# Nanobody substitutions against an antibiotic biosynthesis monooxygenase

The starting design was a 125-residue nanobody set against the helices and strands of an antibiotic biosynthesis monooxygenase from Alphaproteobacteria. All structures and outcomes here came from computer prediction, and none was measured in a laboratory.

Target sequence: MTHTFFNIITLPEGDDTEALKAWAAVGDWMEQQPGFLGSTLYRNRRQPNTLINKGRYETEDSFMASVKNPEFQRLSQVLTDLGVERLAGLYDEIKSFGAGGN

Starting nanobody: QVQLQESGGGLVQAGGSLRLSCAASGHTSRIKAVGWFRQAPGKEREFVGAIILRFDITSYADSVKDRFTISRDNAKNTVYLEMNNLKPEDTAVYYCAAETFADFFLDEADLYQYWGQGTQVTVSS

The two are predicted to dock like this:
């Protein structure tokens, strides 16, 4: 069973090069952590300073160990200092709808 | 740098009410959430409730749900904990804490970077 994490991200207006570099640094660090199953960062086509990150983890404990790590907190503070806003959480599936019938 | 100061603690009889204040100073724009925690003598620190400031989303521990309410006054950089129908088991030192980002569990004390000194709440039977 995997645990799905979403982060709704608002970048500062204007040049987001440093913010995206700082995000990549968090991603690079997270790739090395036990229990990380991957993540994908998406950009809103109509509101390009709005991003969503979808991440997957083996267990809630592995996710918590990563975010409690001082290195994660240090890397994450770089984003805050650049003006990046985030709203994050673990999500449970409520409903799922399939394409293609039976 | 962020500094937090609690106030409003004291002695109250069971069934009574108190309002705690958590005043923030310094670089308050860095604060994304404020949590309330408490610790009774000989017990582990426990989560009471928290607020995500940008969205006014609140979360509470089951033991205080429906009795405690978190609100804020943005103009004063202050978060409040309204405690109603107090019980002797609510007796503790109450702490406010602030986190500046990447905290996905508001009830996890290790994810808060700034802490006040605490205010004593004593509920007599």
């Amino acid at each position: 069973m995997t645990h799905t994490f979403f982060n709704i991200i608002t970048l500062p207006e204007g040049d987001d090069t440093e913010a995206l570099k700082a995000w990549a640094a968090v991603g690079d660090w997270m790739e090395q952590q036990p229990g990380f199953l991957g993540s994908t960062l998406y950009r809103n086509r109509r509101q390009p300073n709005t991003l969503i990150n979808k991440g997957r983890y083996e267990t809630e404990d592995s996710f918590m160990a990563s975010v409690k790590n001082p290195e994660f907190q240090r890397l994450s503070q770089v984003l805050t200092d650049l003006g990046v806003e985030r709203l994050a959480g673990l999500y449970d599936e409520i409903k799922s709808f399939g394409a293609g019938g039976n | 740098q962020v500094q937090l100061q609690e106030s409003g603690g004291g002695l109250v009889q069971a069934g009574g009410s108190l309002r705690l204040s958590c005043a923030a100073s310094g670089h308050t724009s860095r604060i994304k959430a404020v949590g309330w925690f408490r610790q009774a003598p000989g017990k582990e620190r426990e989560f009471v409730g928290a607020i995500i400031l940008r969205f006014d989303i609140t979360s509470y521990a089951d033991s205080v749900k429906d009795r405690f309410t978190i609100s804020r006054d943005n103009a004063k950089n202050t978060v409040y904990l309204e405690m109603n129908n107090l019980k002797p088991e609510d007796t503790a030192v109450y702490y406010c804490a602030a986190e500046t980002f990447a905290d996905f569990f508001l009830d996890e004390a290790d994810l808060y970077q700034y802490w006040g000194q605490g205010t004593q709440v004593t509920v007599s039977s």

Numbering runs sequentially along each chain, not by an antibody scheme. In the binder's CDR1, Arg30 and Lys32 formed salt bridges with target Asp81 and Glu85. In CDR2, Arg54 and Phe55 rested on target Glu85 and Leu87. CDR3 reached the helices, hydrogen-bonding through Thr100 and burying hydrophobic surface with Phe104, Phe105 and Leu111, while Glu108 paired with target Lys68.

Each variant was made from the running best and compared with it. Substitutions always refer to the binder.

## CDR2 and CDR3 along the target strand

Phe104Leu replaced a CDR3 ring that lay among target Phe5, Phe63, Val67, Phe72 and Ala88. The modelled interface improved, and this variant became the running best. Leu104 sat against target Leu87, and both it and binder Ala102 made backbone hydrogen bonds with target Ala88. The substitution probably helped the loop shift onto the strand, where its main chain could find partners.

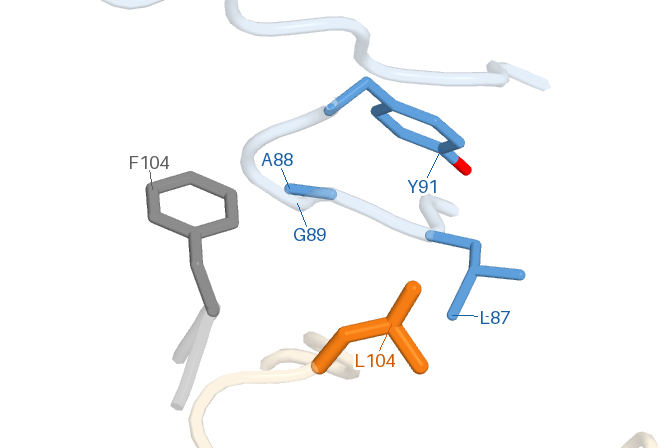
Phe104Leu near target Leu87, Ala88 and Gly89, with the old binder overlaid on the new pose; close-ups show the old side chain gray, the new one orange and target residues blue. In every panel, a dashed line is a polar contact in that particular model; a bond that most other predictions lack is treated as absent in the text.

Arg54Ser/Phe101Ser shortened a CDR2 residue touching target Glu85 and a CDR3 residue touching target Arg86. The variant scored far below the running best, with no reliable placement on the target. Serine offers little packing surface, though either substitution could have been responsible.

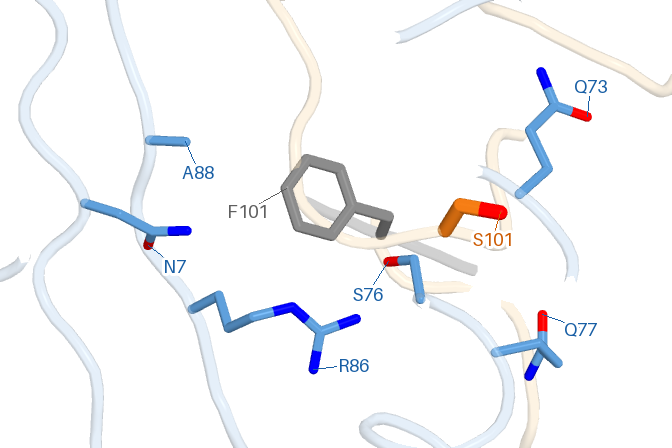
Phe101Ser with target Gln73, Ser76, Arg86 and Ala88.

Phe55Asp put a carboxylate where a CDR2 ring had covered target Leu87. Predicted affinity was much lower, and the binding mode became uncertain. Aspartate is short and costly to strip of water, so it probably made a poor neighbour for leucine.

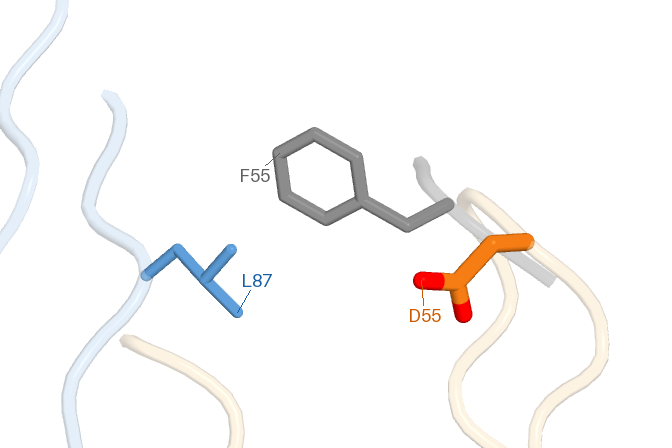
Phe55Asp beside target Leu87.

Arg54Tyr/Ala102Trp placed aromatics at the contact with target Glu85 and at the residue whose backbone bonded to target Ala88. The modelled interface deteriorated sharply, leaving no dependable pose. Tryptophan may have crowded the closely paired backbones, or the loss of positive charge beside Glu85 may have mattered.

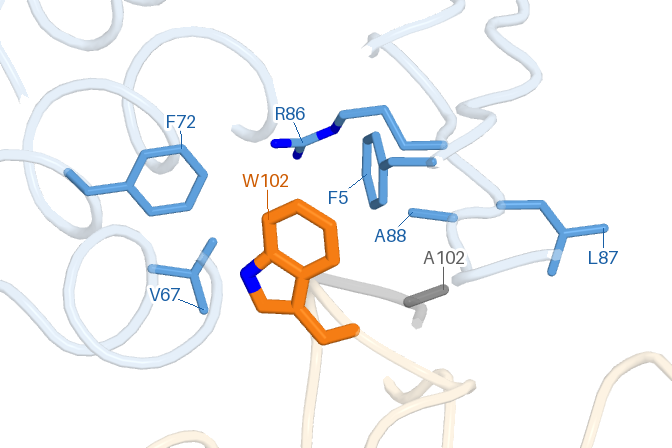
Ala102Trp among target Phe5, Val67, Phe72 and Ala88.

Phe55Val exchanged the ring on target Leu87 for a small, branched hydrophobe. It scored far below the running best and could not be placed with confidence. Hydrophobicity alone seemed insufficient here, perhaps because valine lacks a ring's reach and breadth.

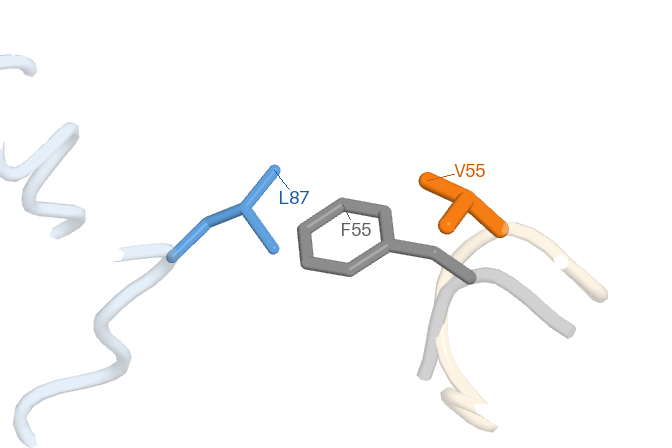
Phe55Val beside target Leu87.

## The helical face and the loops around it

Arg30Thr/Leu111Val altered the CDR1 salt bridge to target Asp81 and the CDR3 contact with target Val67 and Lys68. Predicted affinity fell steeply, and no convincing complex emerged. Threonine cannot form a salt bridge and valine is shorter than leucine, so either could have loosened the fit.

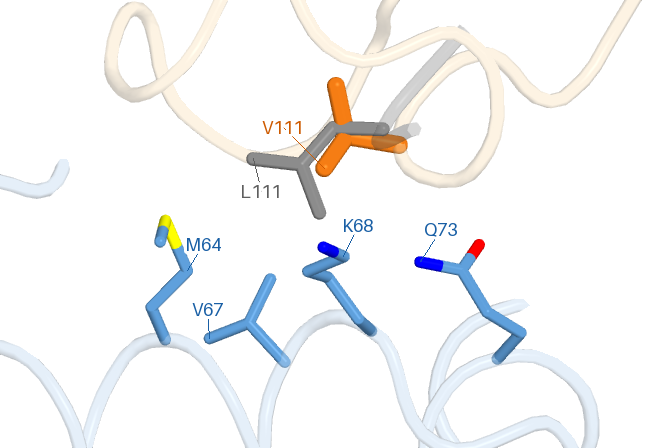
Leu111Val facing target Met64, Val67 and Lys68.

Leu111Trp enlarged the side chain lying on target Val67 and Lys68. The modelled interface deteriorated greatly, with the nanobody's position unresolved. The rigid indole may have been too bulky for the space against the helix.

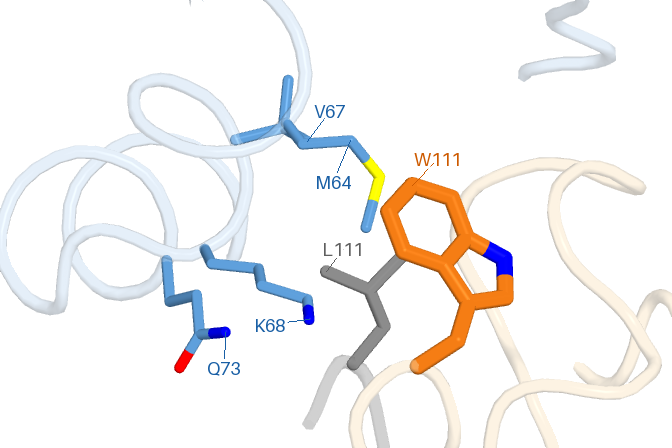
Leu111Trp facing target Met64, Val67 and Lys68.

Asp110Leu removed a CDR3 negative charge that rested against target Lys68. This variant ranked far below the running best and lacked a trustworthy pose. Leucine cannot complement lysine's charge, and the aspartate may also have helped shape the loop.

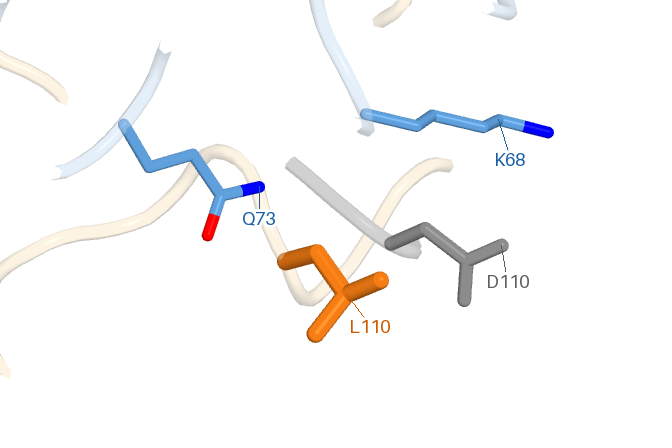
Asp110Leu near target Lys68 and Gln73.

Ala33Val/Phe101Trp enlarged both a CDR1 residue with no consistent target contact and the ring touching target Arg86. Predicted affinity was far lower, and the model settled on no clear arrangement. Added bulk could have disturbed either the nanobody's own packing or the interface, and this pair alone could not distinguish them.

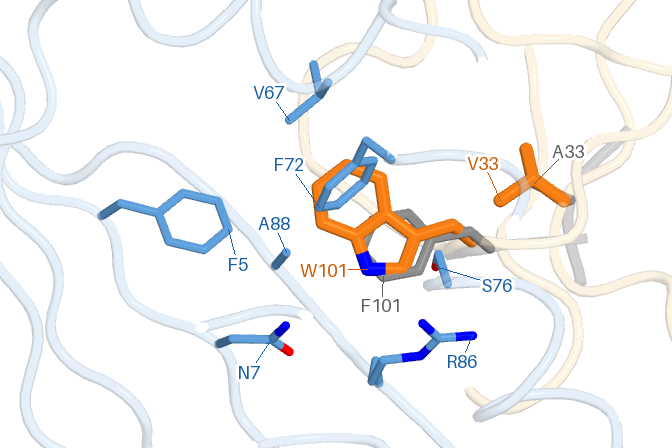
The Ala33Val/Phe101Trp variant, with target Val67, Phe72, Arg86 and Ala88.

Phe105Ile/Asp110Ser changed the CDR3 ring spanning target Phe63, Met64, Gly89 and Leu90, along with the aspartate beside target Lys68. The modelled interface deteriorated severely, and the docking was unreliable. Reduced hydrophobic coverage and the missing charge were both plausible causes.

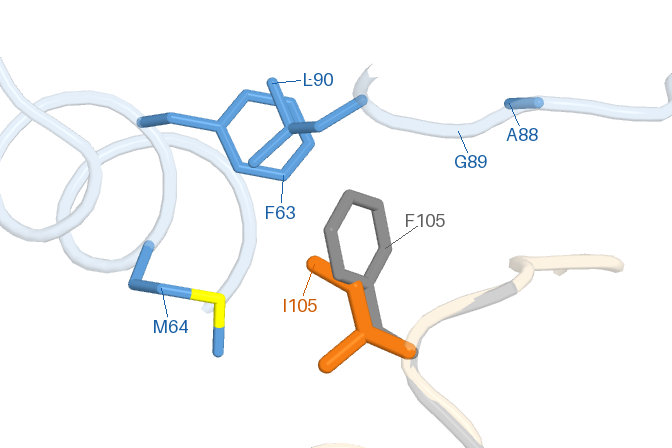
Phe105Ile with target Phe63, Met64, Gly89 and Leu90.

## CDR3 between helix and strand

Phe101Trp, on its own, enlarged the ring that touched target Arg86. It scored above the running best and took its place. Trp101 lay against target Phe72, Gln73 and Ser76, suggesting that the broader indole reached more of the helical surface. The result also implicated Ala33Val in the earlier pair's decline, even though Ala33 had no steady contact with the target.

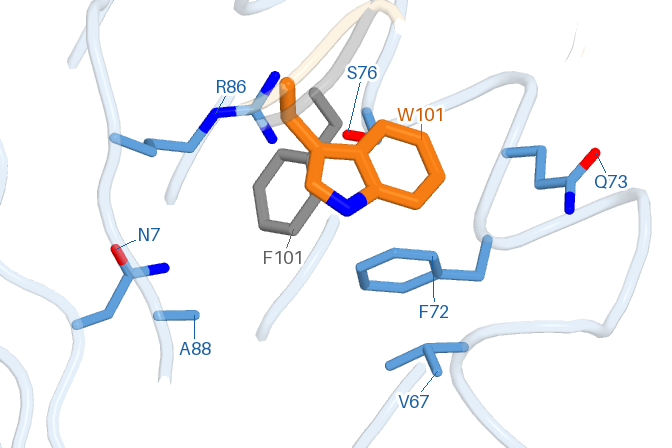
Phe101Trp among target Phe72, Gln73, Ser76 and Arg86.

Asp110Glu added a methylene to a residue that by then both touched target Lys68 and formed a salt bridge with it. Predicted affinity was much lower, and no pose could be trusted. Because the charge was retained, aspartate's exact length or its effect on loop shape probably mattered.

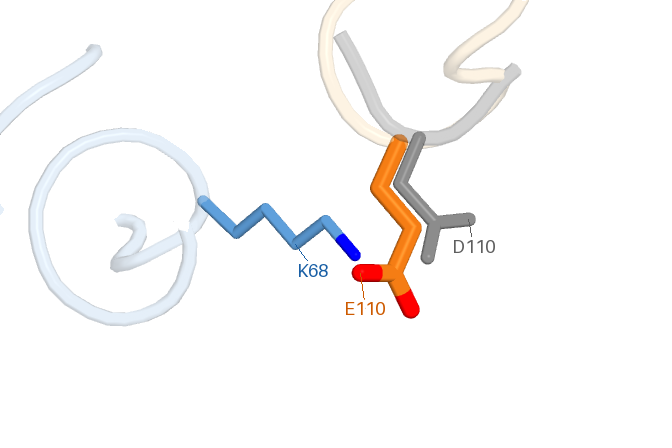
Asp110Glu beside target Lys68.

Trp101Leu/Asp103Asn replaced the indole on target Phe72, Gln73 and Ser76 and neutralized a CDR3 residue resting on target Ala88. The variant scored well below the running best. Leu101 kept Gln73 and Ser76 but lost Phe72, which Asn103 only grazed. Binder Leu104 gained contact with target Ala88, while Thr100 stopped packing against target Gln77. Losing the aromatic contact was a plausible cause.

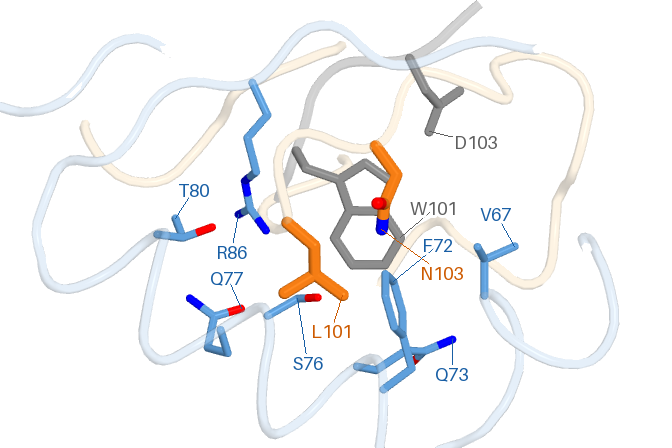
Trp101Leu/Asp103Asn with target Phe72, Gln73, Ser76 and Gln77.

Asp103Asn alone swapped the carboxylate beside target Ala88 for an amide. The modelled interface improved, making this the running best. Asn103 only brushed Ala88, but binder Trp101 and Leu104 both gained contact with it. Removing a charge near nonpolar surface may have let the loop settle closer. By comparison, Trp101Leu was the likely liability in the preceding pair.

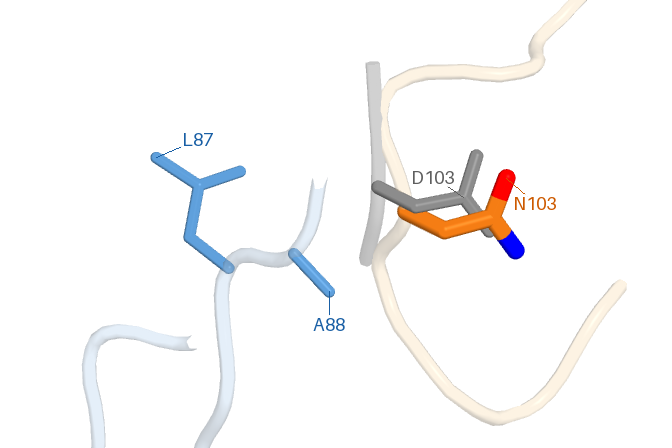
Asp103Asn near target Leu87 and Ala88.

## Hydrophobic contacts from Met64 to Leu87

Leu111Pro introduced proline at the contact with target Val67 and Lys68. Predicted affinity dropped far below that of the running best, and the complex was poorly defined. Proline both shortens the side chain's reach and restricts the backbone, either of which could have upset this part of CDR3.

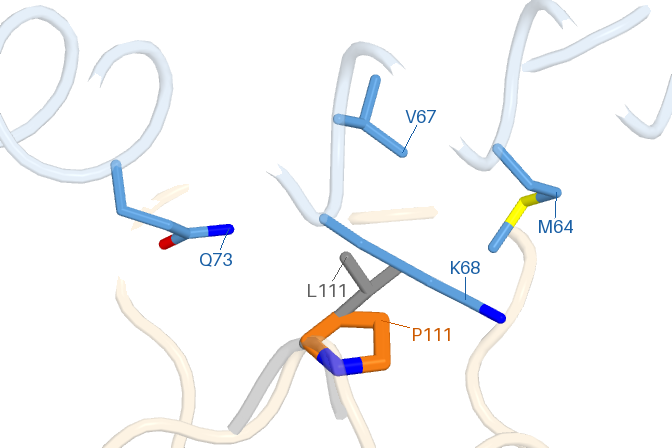
Leu111Pro facing target Met64, Val67 and Lys68.

Phe105Met substituted a flexible chain for the ring on target Phe63, Met64, Gly89 and Leu90. The modelled interface was essentially unchanged in quality, and the running best kept phenylalanine. Met105 held Phe63 and Met64 but lost the strand contacts, while binder Leu111 picked up Met64. Covering the helical patch may have been this position's main job.

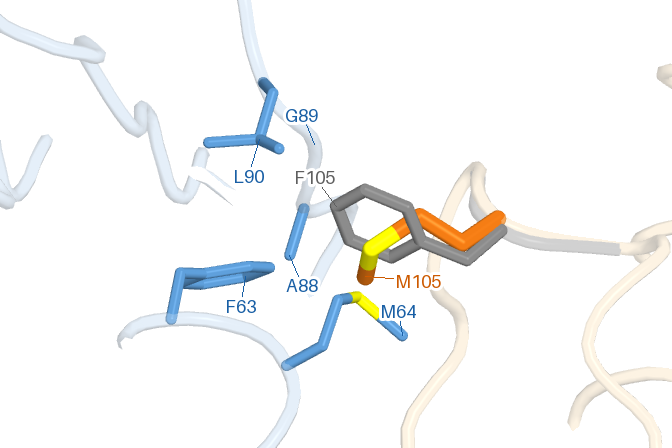
Phe105Met with target Phe63, Met64, Gly89 and Leu90.

Phe55Asp again replaced the ring on target Leu87, this time in a binder carrying Trp101 and Asn103. It scored below the running best, though less drastically than before. Asp55 scarcely reached Leu87, and binder Leu104 lost its packing against target Ala88. The revised CDR3 may have held the complex together despite the mismatch.

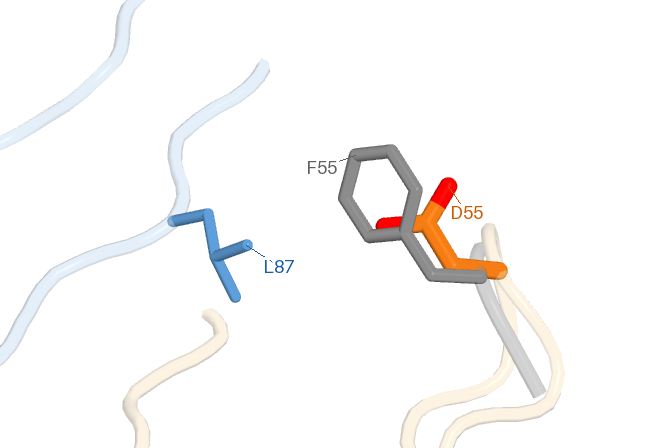
Phe55Asp next to target Leu87.

Phe55Tyr/Leu104Phe added a hydroxyl to the ring on target Leu87 and restored phenylalanine where leucine had touched target Leu87, Ala88 and Gly89 and bonded to Ala88's backbone. Predicted affinity was higher, and the pair became the running best. Both rings lay on Leu87, which binder Ala102 now touched too. Phe104 kept the backbone bond to Ala88 instead of returning to its starting contacts, so its role apparently depended on the surrounding residues. Fuller coverage of Leu87 may explain the gain, but neither substitution could be credited separately.

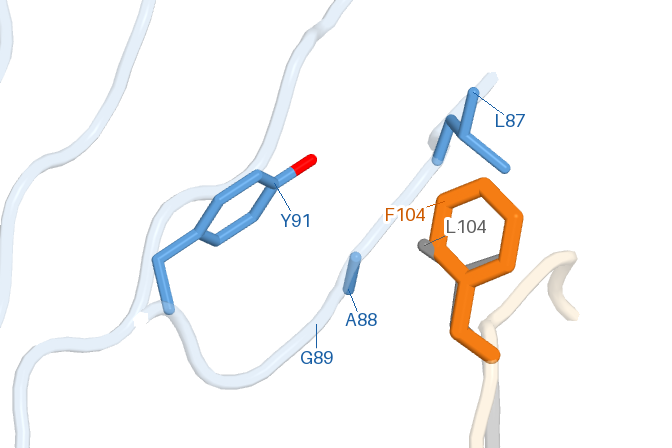
Leu104Phe with target Leu87, Ala88, Gly89 and Tyr91.

## The whole interface

The Phe55Tyr/Leu104Phe variant was the best overall. It scored far above the starting design and had a confidently predicted interface. Its net substitutions were Phe55Tyr/Phe101Trp/Asp103Asn, since position 104 had returned to phenylalanine.

Final nanobody: QVQLQESGGGLVQAGGSLRLSCAASGHTSRIKAVGWFRQAPGKEREFVGAIILRYDITSYADSVKDRFTISRDNAKNTVYLEMNNLKPEDTAVYYCAAETWANFFLDEADLYQYWGQGTQVTVSS

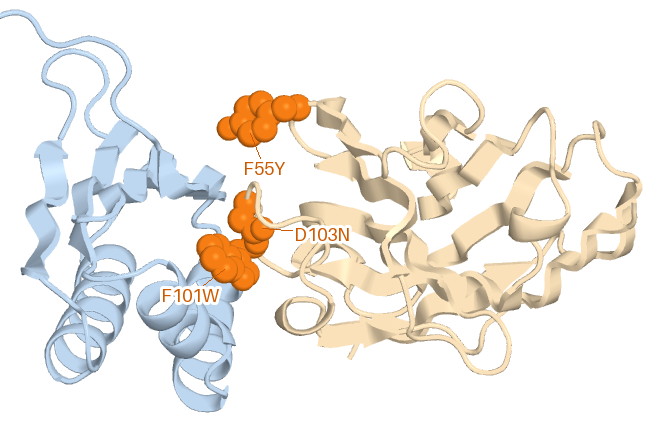
The final complex, with the target pale blue, the binder pale orange and side chains differing from the start as orange spheres.

The predictions favor a binder that follows the target strand, with the backbones of positions 102 and 104 bonded to target Ala88. Target Leu87 is best covered by an aromatic at 55, supported by leucine or phenylalanine at 104. They favor tryptophan at 101, which finally spanned target Val67, Phe72, Arg86 and Ala88, and neutral asparagine at 103. Against the helix, position 105 accepts phenylalanine or methionine on target Phe63 and Met64, while Leu111 and Asp110 were preferred over every replacement tried near target Val67 and Lys68.

The best model also retained salt bridges from binder Arg30, Lys32 and Glu108 to target Asp81, Glu85 and Lys68, respectively, though none was tested alone. The predictions argue against aspartate or valine at 55, tryptophan or proline at 111, and even glutamate at 110. On the less direct evidence of paired substitutions, they also discourage shrinking position 101, enlarging Ala33 or Ala102, and replacing Arg54.